# Side-chain changes in a nanobody designed against a bacterial histidine kinase

Target, a bacterial histidine kinase: MIVEFDRDLQDVLPRYLRGRQEDLGYLQLALTRKDFPSIEKISKRVADTAQKIGMTNLADIAKELVEHSMEHRQEECEAQVVKMRDFLTTVRPKFV

Starting nanobody, numbered sequentially along the chain: QVQLVESGGGLVQAGGSLRLSCAASGITDSILVMGWYRQAPGKERELVAGILSIGDYPYYADSVKGRFTISRDNAKNTVYLQMNSLKPEDTAVYYCAARVSLRRRFDYWGQGTQVTVSS

This is the structural model for those sequences.
């Protein structure tokens, strides 16, 4: 997925995305432990920060993960974490 | 609309420090980036530093890395630029800028504040 950004942001948006890859790792660990409180906390942070910077696809994925974690829906949480991983591995910022 | 008001400029000796402030008002919920640019006489305006609205993601021009620190108080919609180890080449008018889109080239600018570094 190609997303266009102002070129002045080329040094910061990759760092933001790397932070989300770290969150993904924590989410994957929390899933194996069925640690729904941690899934909820991490997914809220991802949803809020993604929304504030205009990455709506990532924000929507994370918002659904929040809902599923509050309801302790293990399989649905796993599916949303897969979607998050897929987004983070395919997103290609283009700086213009 | 967004209005930006800078403060904190002035005259300082080389090696000294200054702290610039930029307060944003108006429809500030839409601000995604705040930052600082500078323009010296006869030169084009250049990036100094910026920070995403989430507050943990600063970025800097190479010429100021290690000497300047940008920070943000989200509750007050204010950004700060701590300028240490100032050099005469840092002399410029410093402008605060706010961006409401990462994809659109759409900026709000302050009036500018003069920073003068004497040797």
């Amino acid at each position: 997925m190609i997303v266009e950004f102002d070129r002045d942001l080329q040094d910061v948006l990759p760092r933001y995305l790397r932070g989300r890859q770290e969150d993904l790792g924590y989410l994957q660990l929390a899933l194996t432990r069925k640690d729904f409180p941690s899934i909820e906390k991490i997914s809220k942070r991802v949803a809020d920060t993604a929304q504030k910077i205009g990455m709506t696809n990532l924000a929507d994925i994370a918002k659904e993960l929040v809902e599923h974690s509050m309801e302790h829906r293990q399989e649905e949480c796993e599916a949303q974490v897969v979607k998050m991983r897929d987004f983070l591995t395919t997103v290609r910022p283009k700086f213009v | 609309q967004v209005q930006l008001v800078e403060s904190g400029g002035g005259l300082v000796q080389a090696g000294g420090s200054l702290r610039l402030s930029c307060a944003a008002s108006g429809i500030t919920d839409s601000i995604l980036v705040m930052g600082w640019y500078r323009q010296a006489p006869g030169k084009e305006r250049e990036l100094v530093a910026g920070i995403l609205s989430i507050g943990d993601y600063p970025y800097y021009a190479d010429s100021v890395k290690g000497r300047f620190t940008i920070s943000r108080d989200n509750a007050k919609n204010t950004v700060y630029l701590q300028m240490n180890s100032l050099k005469p080449e840092d002399t410029a008018v410093y402008y605060c800028a706010a961006r409401v889109s990462l994809r659109r080239r759409f900026d709000y600018w302050g009036q500018g504040t003069q920073v003068t570094v004497s040797s």

All structures and binding effects described here are computed and would need to be confirmed by experiment.

## Y57L

Tyr57, in the binder's CDR2, lies against the target's helical residues Val12, Arg15 and Tyr16 and hydrogen-bonds to its Arg20. With leucine here, predicted binding is essentially unchanged, and the starting design remains the incumbent. Leucine keeps the contacts with Val12 and Arg15 but loses the other two, suggesting that the ring and hydroxyl are dispensable.

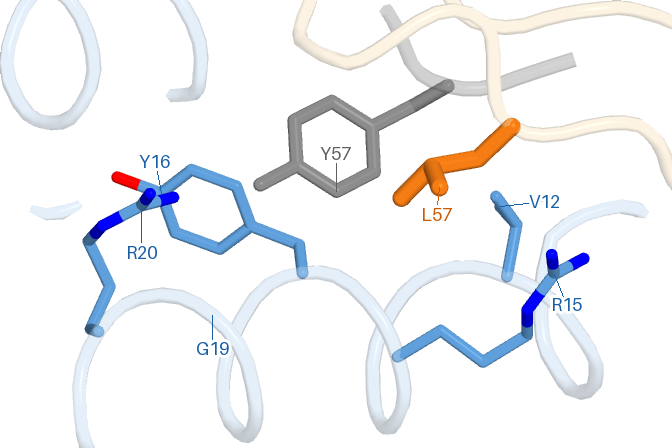
Y57L, with the old side chain in gray, the new one in orange and target residues, including Val12, Arg15, Tyr16 and Arg20, in blue. The close-ups each come from a single predicted structure, whose polar contacts are dashed; only those that persist from model to model count as bonds in the text.

## G55E+Y57L

The same leucine is paired with a change at CDR2's Gly55, which has no steady target contact. This variant ranks better and becomes the incumbent. Glu55 forms a salt bridge with the target's Arg20, while Leu57 reaches the target's Val12, Arg15 and Tyr16. Since Y57L alone is neutral, the gain probably comes from the glutamate, which gives Arg20 an oppositely charged partner.

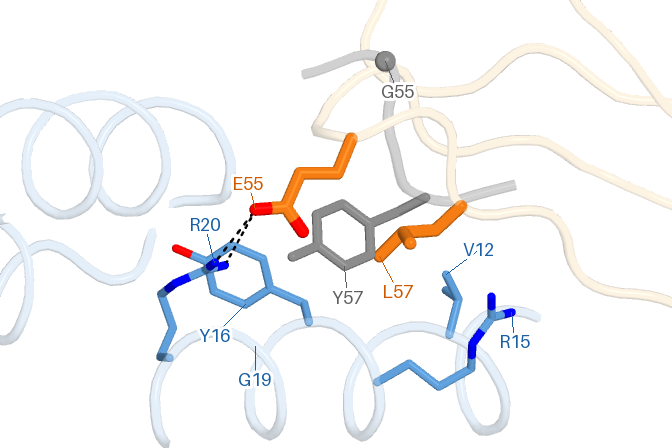
G55E+Y57L beside the target's Val12, Arg15, Tyr16 and Arg20.

## Y59K+R99K

The binder's Tyr59, in CDR2, covers the target's Leu9 and Val12, and Arg99, in CDR3, forms a salt bridge with the target's Asp6. Replacing both with lysine is predicted to be strongly deleterious. No reliable bound arrangement emerges. A charge beside nonpolar residues and a less versatile partner for the aspartate are both plausible liabilities, but their effects cannot be separated.

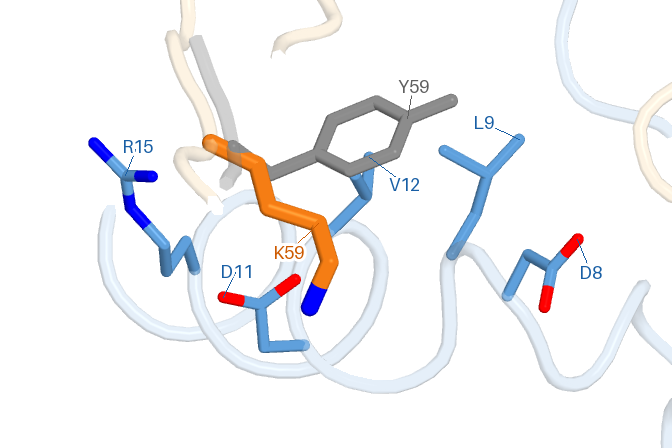
Y59K, one change of the pair, near the target's Asp8, Leu9, Asp11, Val12 and Arg15.

## Y59F

Phenylalanine removes only the hydroxyl from the binder's Tyr59, which rests on the target's Leu9 and Val12. The change is predicted to be neutral and is not kept. Both contacts persist, and a salt bridge appears between the binder's Lys65 and the target's Asp11 without evident benefit. The ring seems to be the useful part of this residue.

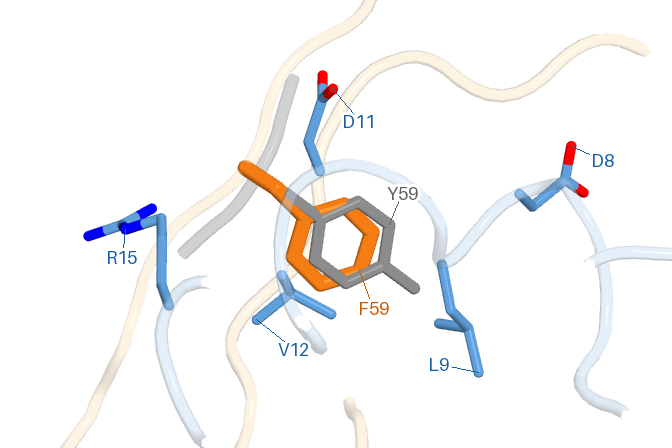
Y59F with the target's Leu9, Val12 and neighboring residues.

## L52V

Leu52 of CDR2, which touches the target's Val12, is shortened to valine. Predicted binding stays about the same, and leucine is retained. Valine still reaches Val12; elsewhere, the binder's Ile54 gains contact with the target's Lys52, and framework Tyr37 loses its packing against the target's Asp8. Either aliphatic side chain apparently suffices here.

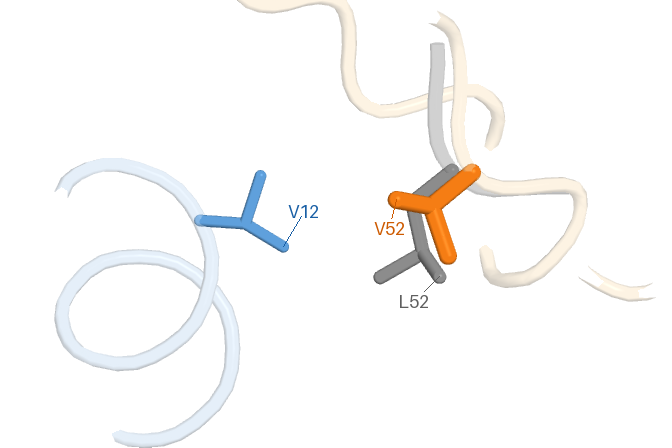
L52V next to the target's Val12.

## Y59M

Flexible methionine replaces the binder's Tyr59 over the target's Leu9 and Val12. The variant is inferior by the score. Methionine reaches both residues, but the binder's Leu57 loses touch with Val12, and new contacts elsewhere do not compensate. Given that phenylalanine is tolerated, a flat, rigid ring may fit this surface better than a merely hydrophobic chain.

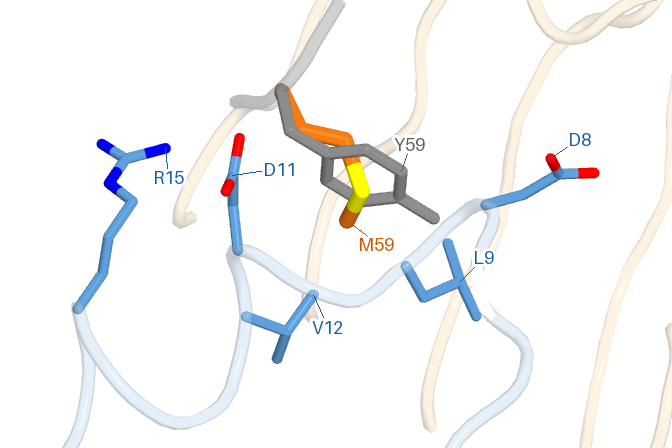
Y59M among the target's Asp8, Leu9, Asp11, Val12 and Arg15.

## R103P

Arg103, in CDR3, lies against the target's strand residue Phe5. With proline in its place, the variant ranks about level with the incumbent and is not adopted. Proline keeps the Phe5 contact, although the binder's Leu102 loses its backbone hydrogen bond to the target's Asp6. Arginine's charge appears unnecessary at this position in this design.

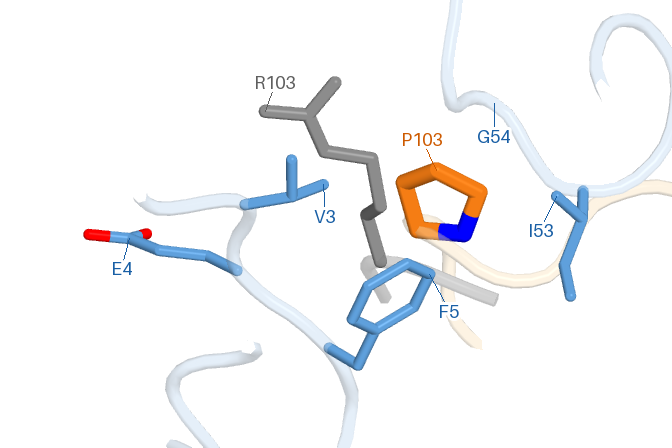
R103P beside the target's Val3, Glu4, Phe5, Ile53 and Gly54.

## R99H

The binder's Arg99, which both rests against the target's Asp6 and pairs with its charge, becomes histidine. Predicted binding is reduced, and the complex cannot be modelled with confidence. Histidine is shorter and mostly uncharged at neutral pH, so it is probably a poor partner for the aspartate.

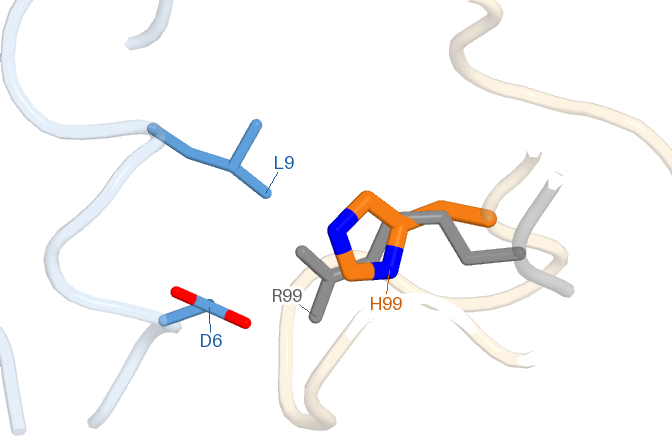
R99H near the target's Asp6 and Leu9.

## L57W

Tryptophan replaces the binder's Leu57, which sits against the target's Val12, Arg15 and Tyr16. This variant ranks far worse. With no dependable bound structure, its contacts cannot be read, but the double ring may be too bulky for a site that accommodates leucine or tyrosine.

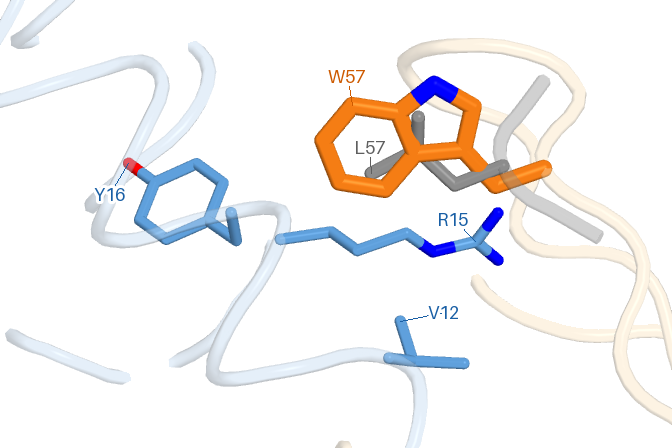
L57W with the target's Val12, Arg15 and Tyr16.

## L57Y+R99K

The binder's Leu57, on the target's Val12, Arg15 and Tyr16, reverts to tyrosine, and Arg99, the partner of the target's Asp6, becomes lysine. Together they are expected to reduce affinity. Tyr57 now touches only Arg15, while Lys99 keeps the salt bridge but loses the packing against Asp6. Either loss could be responsible.

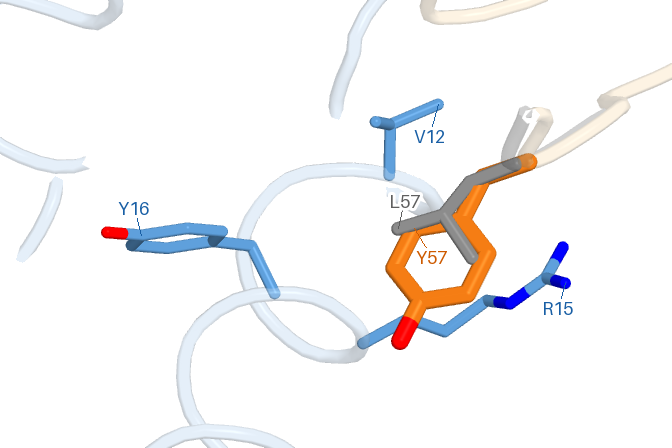
L57Y, one change of the pair, beside the target's Val12, Arg15 and Tyr16.

## I54V

Ile54, in CDR2, contacts the target's helical residues Tyr16 and Thr49; valine is one methylene group smaller. Predicted binding is improved, and this variant becomes the incumbent. Val54 keeps both contacts and also meets the target's Lys52 and Ile53. The smaller side chain may settle more closely between the helices and so touch more of the surface.

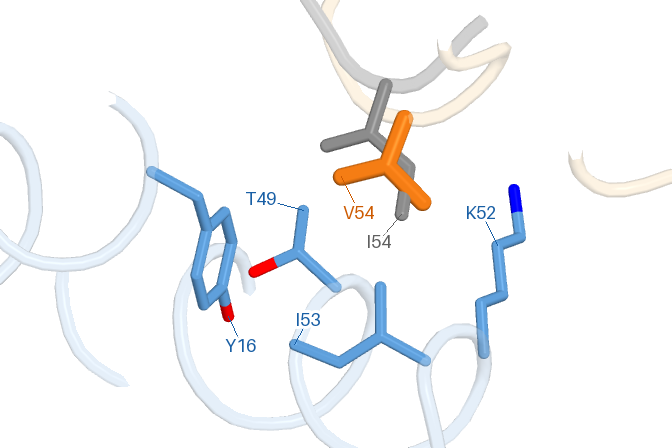
I54V among the target's Tyr16, Thr49, Lys52 and Ile53.

## F106P

Phe106, in CDR3, makes no lasting contact with the target and is changed to proline. This is expected to enhance affinity greatly, and the variant takes over as the incumbent. Pro106 also stays clear of the target, but the binder's Arg99 gains a salt bridge to the target's Asp8 and contact with its Leu9, and the binder's Arg103 hydrogen-bonds to the backbone of the target's Gly54. The effect therefore seems indirect: proline restricts the backbone and may hold CDR3 in a shape that presents these arginines well.

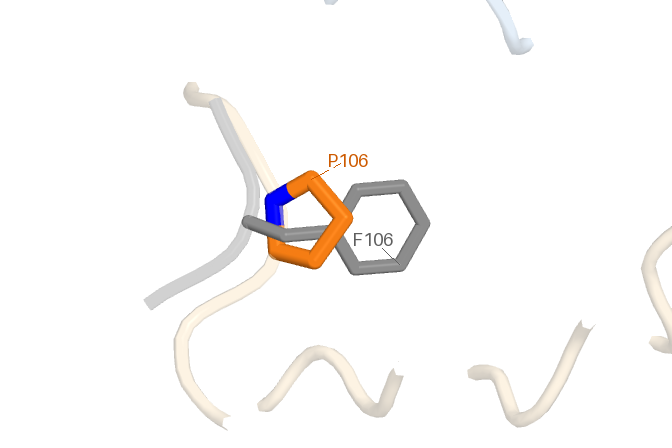
F106P, with no target residue close enough to be drawn.

## R99Q+R104N

The binder's Arg99 now bridges the target's Asp6 and Asp8 and touches its Leu9, whereas Arg104, also in CDR3, only grazes Asp6. Changing them to glutamine and asparagine is predicted to be highly deleterious. Gln99 offers only a hydrogen bond to Asp6, and Asn104 remains peripheral. Loss of the salt bridges is a likely cause, although the pair removes positive charge at both positions and neither change is isolated.

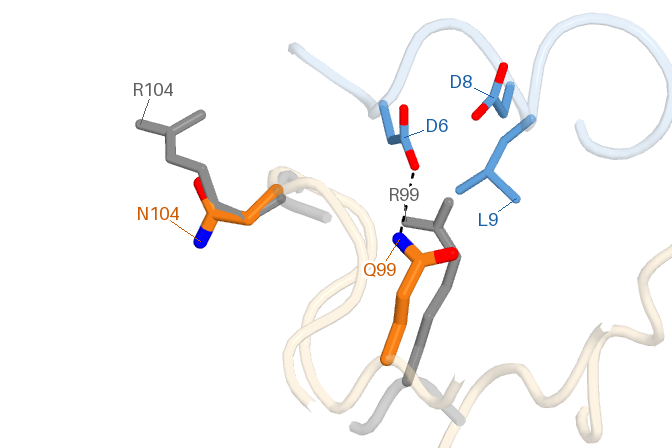
R99Q+R104N near the target's Asp6, Asp8 and Leu9.

## R99Y+L102T

Tyrosine replaces the binder's Arg99 at the target's Asp6 and Asp8. Threonine replaces CDR3's Leu102, which nestles among the target's Phe5, Leu9, Leu13 and Ile53 and forms a backbone hydrogen bond with Asp6. The variant is far inferior by the score.

Tyr99 touches Asp6 and Leu9 but cannot form salt bridges. Thr102 keeps the backbone bond and adds a hydrogen bond to the backbone of Ile53, yet no longer reaches Leu13. Lost charge pairing and a less completely filled hydrophobic pocket may both contribute.

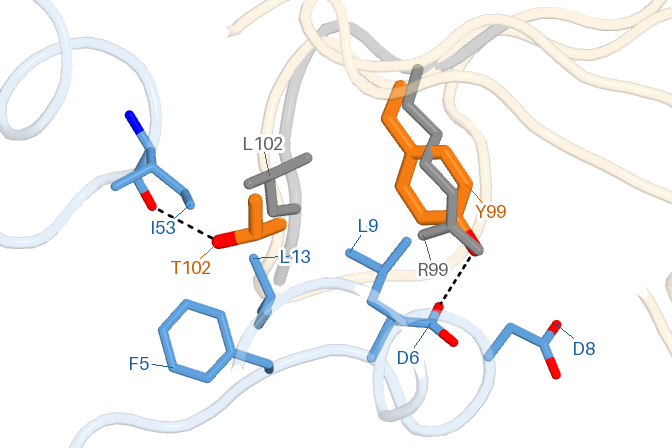
R99Y+L102T with the target's Phe5, Asp6, Asp8, Leu9, Leu13 and Ile53.

## L102F

The binder's Leu102, in the pocket lined by the target's Phe5, Leu9, Leu13 and Ile53, is enlarged to phenylalanine. Predicted binding is sharply reduced. The ring keeps all of leucine's contacts, but in CDR2, Val54 loses the target's Tyr16 and Lys52, and Leu57 also loses Tyr16, which the binder's Leu52 now touches. Extra bulk in the pocket may shift the nanobody and spoil the fit of another loop.

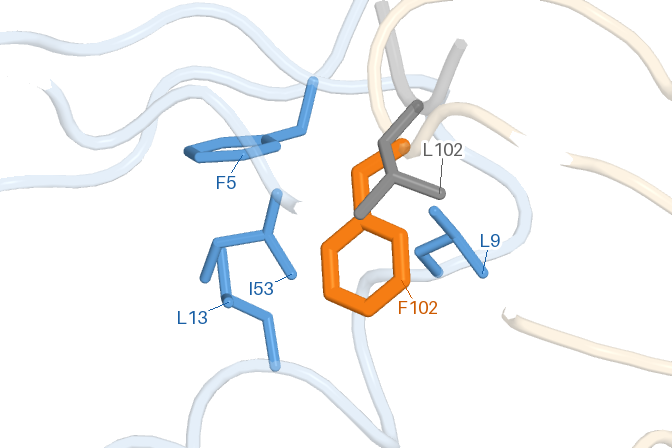
L102F among the target's Phe5, Leu9, Leu13 and Ile53.

## L57V

The binder's Leu57, spanning the target's Val12, Arg15 and Tyr16, is shortened to valine. The variant ranks far below the incumbent. Val57 keeps the first two contacts but misses Tyr16. Shorter reach and branching next to the backbone may suit this site poorly, although the lost contact alone does not explain so large an effect, since the neutral Y57L variant also lacks it.

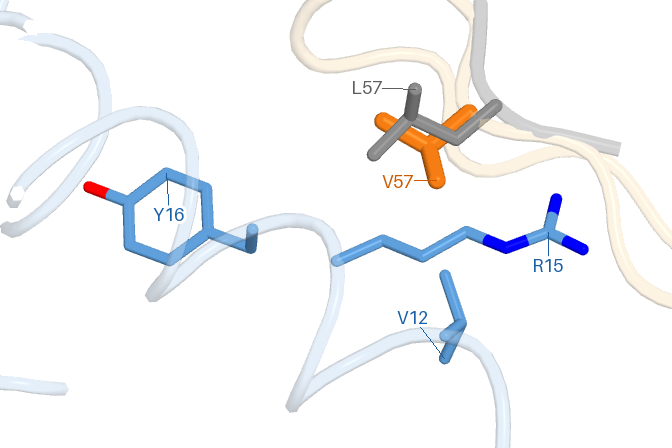
L57V beside the target's Val12, Arg15 and Tyr16.

## L57S+R103K

Serine replaces the binder's Leu57 on the target's Val12, Arg15 and Tyr16, and lysine replaces Arg103, which now hydrogen-bonds to the target's backbone at Glu4 and Gly54. The pair is expected to reduce affinity substantially. Ser57 only brushes Val12 and Arg15, while Lys103 loses both bonds and skims the target's Glu4, Phe5 and Asp6. Serine is probably too small to cover the helix, and lysine lacks arginine's broad array of hydrogen-bond donors, but the share of each is unknown.

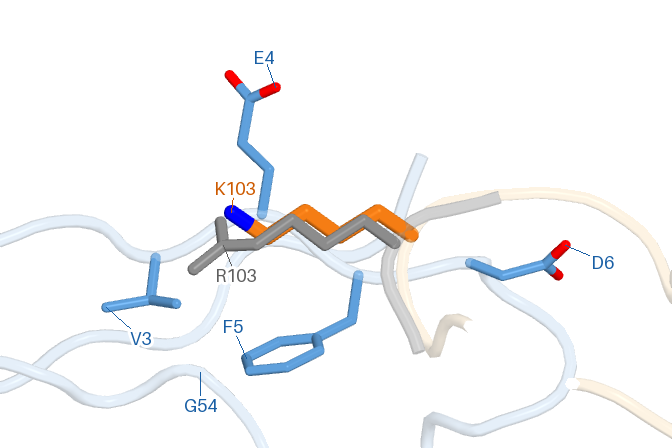
R103K, one change of the pair, near the target's Glu4, Phe5, Asp6 and Gly54.

## E55P

The binder's Glu55, salt-bridged to the target's Arg20, becomes proline. Predicted binding is greatly reduced. Pro55 lies against the target's Tyr16, the binder's Val54 loses its own contact with that residue, and the salt bridge is gone. Beyond removing the charge, proline may force an unsuitable backbone shape on CDR2.

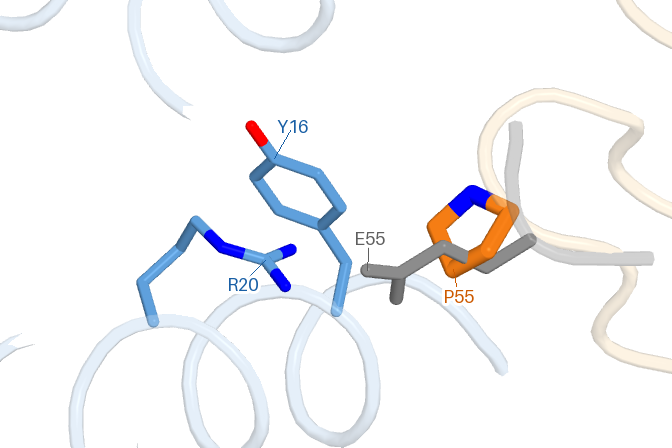
E55P with the target's Tyr16 and Arg20.

## The resulting design and the target's preferences

The best design overall carries I54V+G55E+Y57L+F106P. It ranks far better than the starting nanobody, and its interface is predicted with confidence.

Final sequence: QVQLVESGGGLVQAGGSLRLSCAASGITDSILVMGWYRQAPGKERELVAGILSVEDLPYYADSVKGRFTISRDNAKNTVYLQMNSLKPEDTAVYYCAARVSLRRRPDYWGQGTQVTVSS

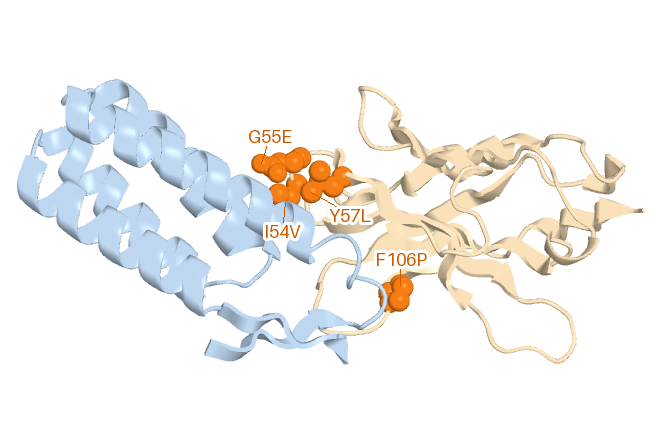
The whole final complex, with the target in pale blue, the binder in pale orange and the side chains that differ from the start as orange spheres.

The predictions favor closely fitted nonpolar side chains flanked by complementary charges. In the binder's CDR3, they favor leucine at 102 for the pocket formed by the target's Phe5, Leu9, Leu13 and Ile53, and arginine at 99 for the target's Asp6 and Asp8. Proline at 106 appears to support these contacts from outside the interface. Arginine at 103 bonds to the target's backbone in the final design, although proline is tolerated there in an earlier one.

In CDR2, the predictions favor valine at 54 between the target's helices, glutamate at 55 opposite its Arg20, and leucine at 57 across its Val12, Arg15 and Tyr16, where tyrosine performs similarly in the starting design. Position 59 is best served by an aromatic ring over the target's Leu9 and Val12, and position 52 accepts leucine or valine.

The same predictions argue against extra bulk at binder position 102, tryptophan or valine at 57, methionine at 59 and proline at 55. Every variant that gives up Arg99 also ranks worse, though only histidine is tested alone. Against this target, the computed results reward side chains of the appropriate size and charge, and hydrophobicity alone is not enough.